# Interface variants of a minibinder against Bacillales shikimate kinase

Target, shikimate kinase from Bacillales: MKPIYLIGFMGSGKTTIGKELGACLNQEVIDTDEEIVKRENKNINDIFAQHGEGYFRNLESLILQEMDDRAGVITTGGGIVINPENRKRLSETGIVFFLYASPEEIFKRIEKDHSRPLLKGDKKRLIRDLYEKRIPLYKETAHVVIDTTNKDKADIIQEIIDCLE

Starting binder: MTLEQLIELFVRGGFDEESVRRIAEKYQKKGGSLEEIAQQVIVLFVEEASKGDEGDFDFILYLYSMYNEKIIKEVRKRLQ

Backbone model:
Amino acid sequence: MKPIYLIGFMGSGKTTIGKELGACLNQEVIDTDEEIVKRENKNINDIFAQHGEGYFRNLESLILQEMDDRAGVITTGGGIVINPENRKRLSETGIVFFLYASPEEIFKRIEKDHSRPLLKGDKKRLIRDLYEKRIPLYKETAHVVIDTTNKDKADIIQEIIDCLE
Amino acid sequence: MTLEQLIELFVRGGFDEESVRRIAEKYQKKGGSLEEIAQQVIVLFVEEASKGDEGDFDFILYLYSMYNEKIIKEVRKRLQ
């Protein structure tokens, strides 16, 4: 049985949709970022500080390789699509759903003014810059694009299930 | 390269001077090298900038990657 991959940008609802989809399908739910943290027994800031970004990206690829023949719903980190080998593996070994949301919807979902930035820069601008870098990669990788903008979770899940037939 | 030059590099990169100086002087007193101090400044800034968005590893790594390119590479170049 092929894995069902959920990919998408921060704030797209991957984790929440993934958990509910897994419950509906009676399937295991695995989050690749959570697996990395669990195996390393470190948070992301410590992983980067001790080993750098390249190490984290290698762990992403190794975890993804373990999902190839695994029945279940796999939710991924937003950057898993950076590596072209990961994009190829996702598309060739599983069924890939890109959970799309407009930039405005993303900002609405993640907008909090609790940040006390030490930076002079605009946090919103940085998130938008990253969004622009990621969206083409999600579109290239996905078999199916699910627009989550202004949709209830139940409708999104039903749309995914309809595609699985 | 001096501590003042490191602080100026961060300020040119858009960092708040008072905060950078406080962190840099703290870690210099602990015996940190200039590169170690720069790394600690970046870590604390990224942790602060990512508050309210915890668990978004892609954004966190994007910030680290950007600051490595803009700051750490320059520090290493000046230390050679």

All structures and changes in binding were predicted by computer, and none was measured experimentally.

## 1. Leu63 to Phe

Changing binder Leu63 to Phe was predicted to be very harmful. Leu63, in helix 4, had only grazed target Leu126, and the candidate could not be placed reliably on the target. The larger ring may have lacked room.

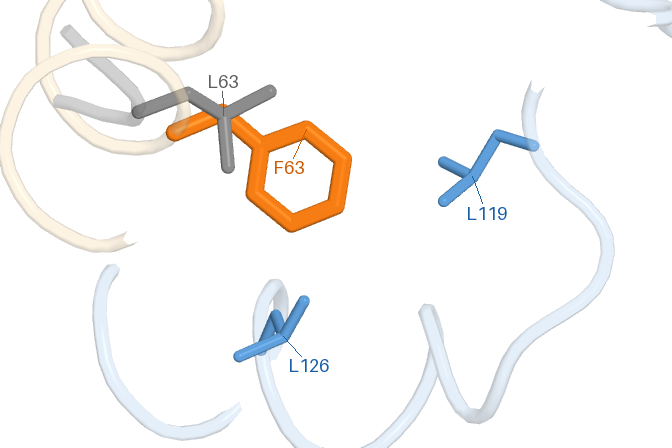
Leu63 to Phe near target Leu119 and Leu126, with the old side chain gray, the new one orange and target residues blue. In every panel, a dashed line is a polar contact in that particular model; the text counts only contacts that most of the models share.

## 2. Phe57 to Ala, Asp58 to Leu and Ile60 to Met

Together, these helix 4 edits gave a large predicted loss. Binder Phe57 and Ile60 had rested against target Ile44, while Asp58 had formed salt bridges with target Arg57 and Arg134. No dependable complex emerged; removing the negative charge was a plausible cause, but this candidate did not isolate it.

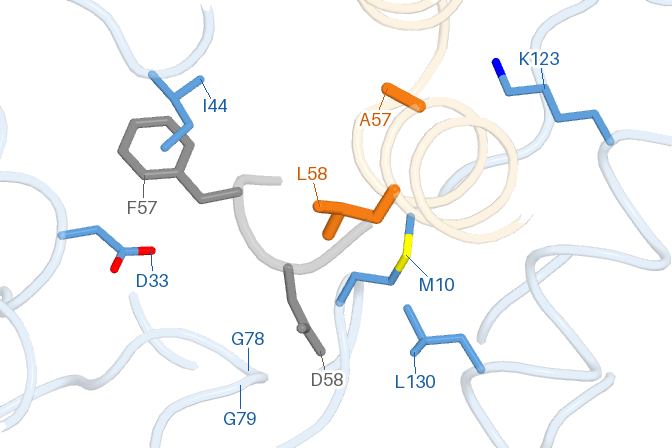
Asp58 to Leu and Phe57 to Ala, overlaid on the parent pose near target Asp33, Ile44 and Gly79.

## 3. Leu61 to Gly

The modelled interface improved with Leu61 to Gly, and this candidate became the parent sequence. In helix 4, leucine had contacted target Ile44, Phe48 and Phe56, whereas glycine only brushed Phe48 and Glu53. Binder Ile60 shifted from target Ile44 to Phe48, and binder Tyr64 gained target Ala49, suggesting that removing bulk let the helix settle better.

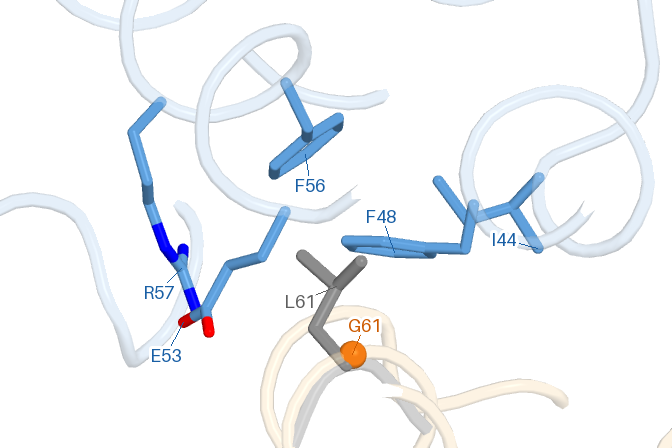
Leu61 to Gly beside target Ile44, Phe48, Glu53 and Phe56.

## 4. Leu44 to Val

Leu44 to Val, in helix 3, was predicted to be harmless but offered no advantage and was not kept. Both side chains lay at the fringe of target Leu118, which may explain the tolerance. Contacts from binder Gly14 to target Lys120 and binder Tyr67 to target Leu119 disappeared without evident cost.

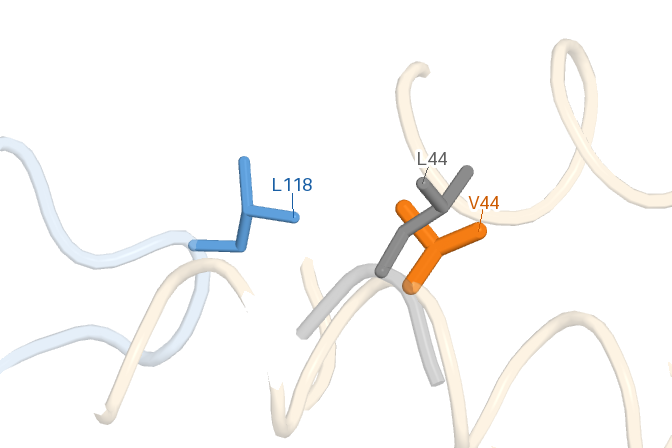
Leu44 to Val next to target Leu118.

## 5. Asp58 to Leu

With Asp58 to Leu alone, the design was much less likely to bind, by the model, and had no reliable placement. Aspartate had paired with target Arg57 and Arg134 and hydrogen-bonded to the backbone of target Gly79. Leucine can do neither, so this polar site appeared to need the carboxylate.

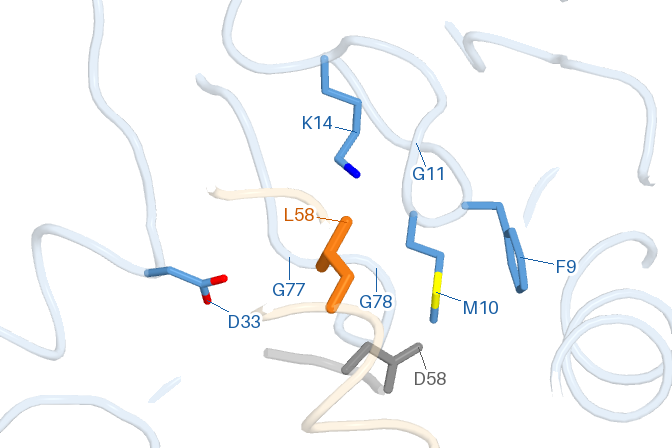
Asp58 to Leu with target Met10, Lys14, Asp33 and Gly78.

## 6. Phe57 to Ser

Phe57 to Ser brought a predicted gain and was carried forward. The ring had lain against target Asp33, Val37, Ile44 and Phe56; serine kept the Phe56 contact and hydrogen-bonded to Asp33. A small hydroxyl probably suited that acidic neighbour better. Among other shifts, binder Asp56 gained a salt bridge with target Lys14, while binder Asp58 lost its hydrogen bond to target Gly79.

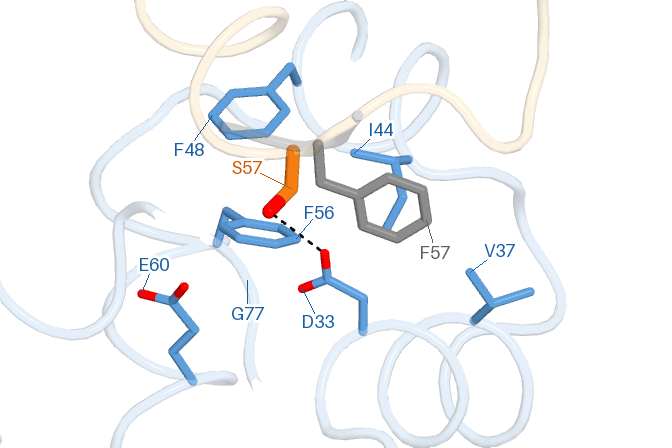
Phe57 to Ser among target Asp33, Val37, Ile44 and Phe56.

## 7. Val43 to Lys, Asp53 to Ile and Asp56 to Ser

This combination was predicted to be helpful, and all three edits entered the parent sequence. In helix 3, Val43 had scarcely reached target Asn45 and Ala49, but lysine formed a salt bridge with target Asp46. In the binder loop, Asp53 had lacked a steady partner, whereas isoleucine nestled against target Met10 and Ile110. Binder Ser56 gave up the salt bridge to target Lys14. The new charge pair and hydrophobic contacts may have outweighed that loss, though no edit could be credited individually.

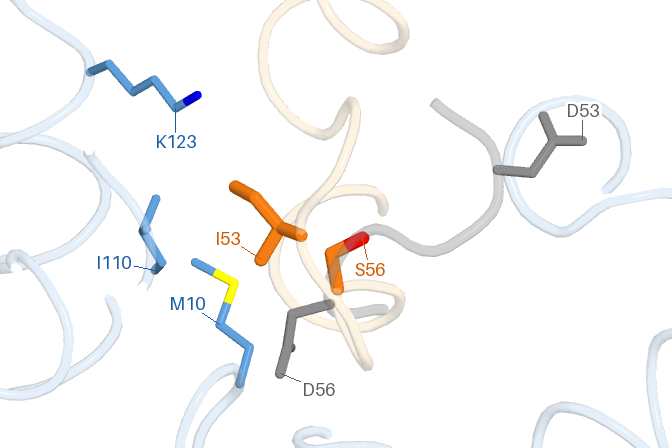
Asp53 to Ile and Asp56 to Ser near target Met10, Ile110 and Lys123, with the old binder overlaid on the new pose.

## 8. Val46 to Lys

The modelled interface deteriorated sharply with Val46 to Lys in helix 3. Valine had skimmed target Asn45, and lysine added only a glancing contact with target Ala49. However, binder Lys43 lost its salt bridge to target Asp46, and binder Glu48 lost its contact with target Pro117 and hydrogen bond to Leu118. The damage therefore seemed indirect.

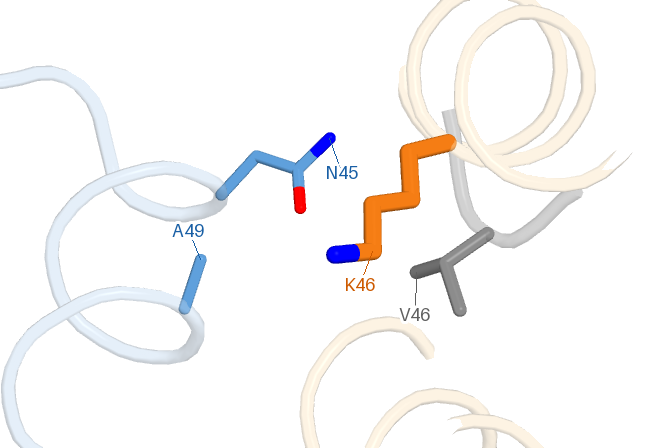
Val46 to Lys beside target Asn45 and Ala49.

## 9. Phe45 to Val, Tyr62 to His and Tyr67 to Arg

A large predicted loss followed these edits in helices 3 and 4. Val45 retained the phenylalanine's partners, target Leu118 and Leu119. His62 kept target Leu130 but lost Leu126 and Lys133, and binder position 67 remained peripheral. Reduced hydrophobic cover over the target's leucines was a possible cause, although the edits were not separated.

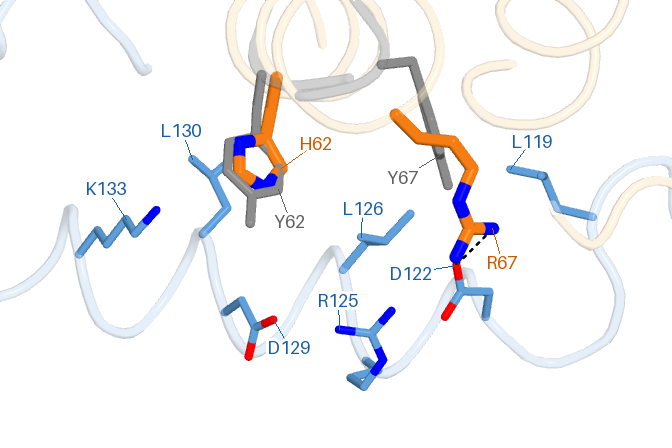
Tyr62 to His and Tyr67 to Arg along target Leu119, Leu126, Leu130 and Lys133.

## 10. Ile53 to Trp, Asp58 to Lys and Tyr67 to Asn

By the model, this candidate was far less likely to bind, and its position on the target was uncertain. Binder Ile53 had fitted against target Met10 and Ile110, while binder Tyr67 had made only marginal contacts. Lysine at 58 would face target Arg57 and Arg134 with a like charge, a likely liability, though the other edits could have contributed.

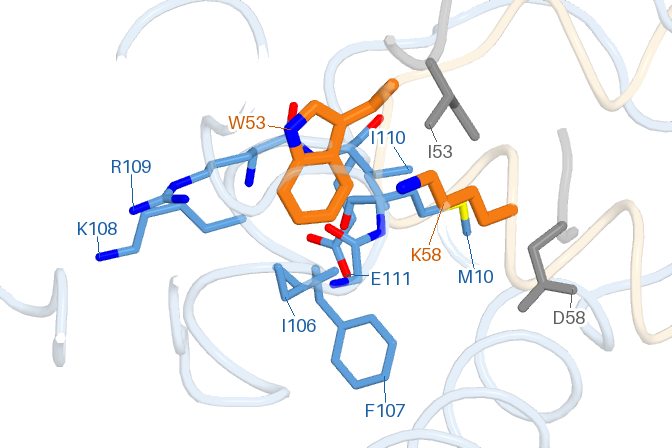
Asp58 to Lys and Ile53 to Trp, overlaid on the parent pose near target Phe9, Met10 and Ile110.

## 11. Phe59 to Glu

Phe59 to Glu, in helix 4, was predicted to be harmful. The ring had occupied a hydrophobic patch of target Met10, Leu126, Ile127 and Leu130. Glutamate lost Leu126 and presumably paid a penalty for placing charge among the rest. Binder Glu48 also lost its hold on target Leu118.

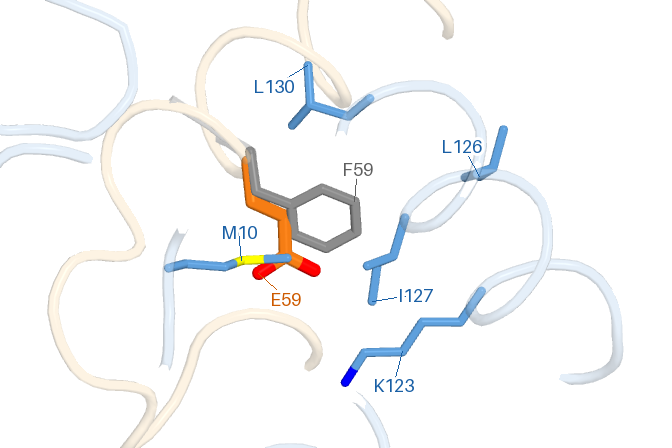
Phe59 to Glu among target Met10, Leu126, Ile127 and Leu130.

## 12. Glu48 to Gln

Predicted binding was essentially unchanged by Glu48 to Gln in helix 3, and the parent sequence was retained. Glutamine preserved the contact with target Pro117 and the hydrogen bond to the Leu118 backbone, adding another to the backbone of target Arg116. Hydrogen bonding thus seemed more important here than charge.

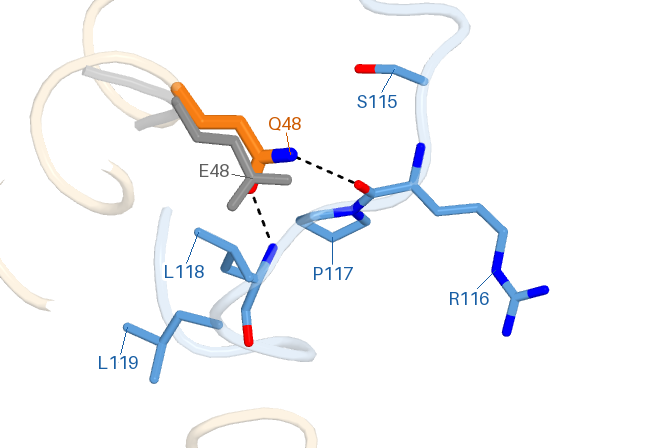
Glu48 to Gln alongside target Arg116, Pro117 and Leu118.

## 13. Ser65 to Thr

Ser65 to Thr, in helix 4, was neutral in the model and was not adopted. Serine had made little contact with target Glu53, whereas threonine hydrogen-bonded to it. Such a bond may add little when it competes with water.

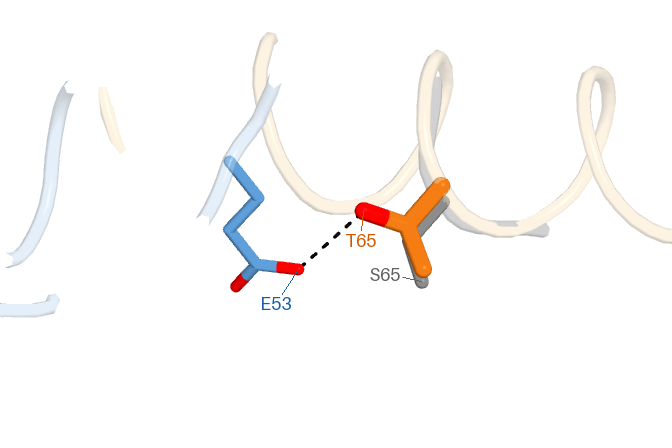
Ser65 to Thr next to target Glu53.

## 14. Glu48 to Pro

Glu48 to Pro caused a large predicted loss. Contacts with target Pro117 and Leu118 gave way to packing and a backbone hydrogen bond with target Ser115. Unlike glutamate or glutamine, proline has no side-chain group for hydrogen bonding, and it may also have distorted helix 3.

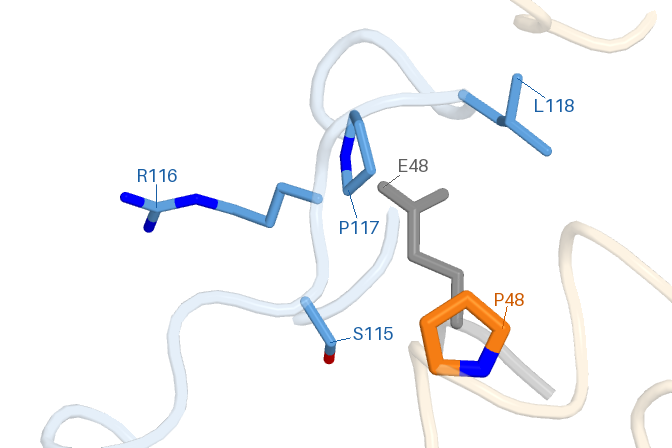
Glu48 to Pro near target Ser115, Pro117 and Leu118.

## 15. Phe59 to Asn

With Phe59 to Asn, the modelled interface deteriorated. Asparagine still reached target Met10 and Leu130 but lost Leu126 and Ile127. Since both charged and neutral polar replacements fell short, this patch appeared to favor a large hydrophobic side chain.

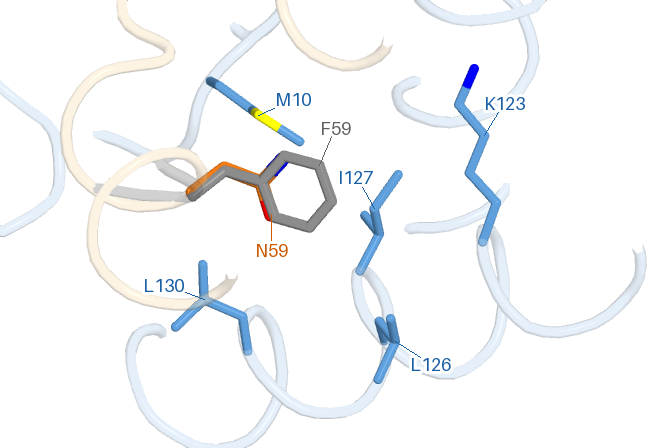
Phe59 to Asn with target Met10, Leu126, Ile127 and Leu130.

## 16. Ile60 to Trp

Ile60 to Trp, in helix 4, was predicted to be strongly harmful. Tryptophan kept the contacts with target Ile44 and Phe48 and added Asn45, so the contacts did not explain the result. Crowding by the larger ring was one possibility.

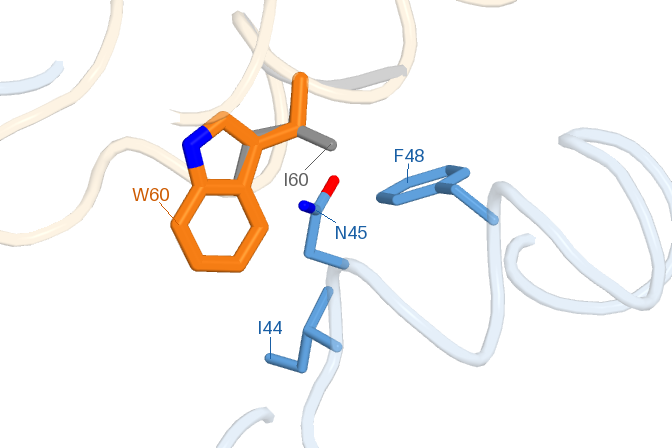
Ile60 to Trp beside target Ile44, Asn45 and Phe48.

## Final design and target preferences

Candidate 7 was the best overall, with a large predicted gain over the start. It carried Val43 to Lys, Asp53 to Ile, Asp56 to Ser, Phe57 to Ser and Leu61 to Gly.

Final binder: MTLEQLIELFVRGGFDEESVRRIAEKYQKKGGSLEEIAQQVIKLFVEEASKGIEGSSDFIGYLYSMYNEKIIKEVRKRLQ

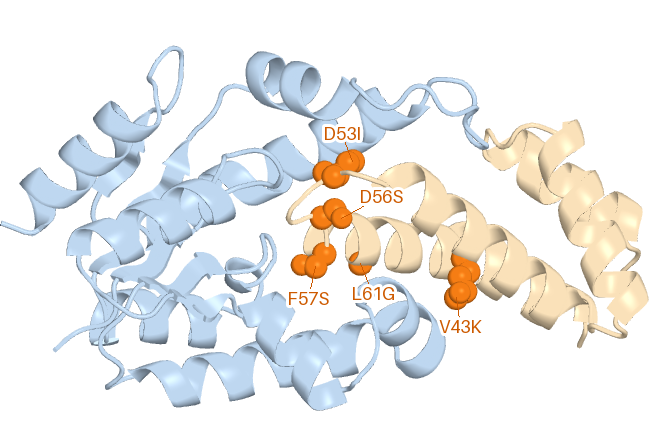
The final complex, with the target pale blue, the binder pale orange and side chains that differ from the start as orange spheres.

The predictions favored a binder with aspartate at 58 facing target Arg57 and Arg134, a large hydrophobic residue at 59 against target Met10, Leu126, Ile127 and Leu130, and glutamate or glutamine at 48 bonding to the backbone of target Leu118. They preferred small residues at binder positions 57 and 61, with serine at 57 meeting target Asp33. Binder Lys43, Ile53 and Ser56 were supported only as a group, as was retaining Phe45, Tyr62 and Tyr67. In the binder, the predictions argued against removing the charge at 58, polar residues at 59, proline at 48, lysine at 46 and bulky aromatic rings at 60 or 63.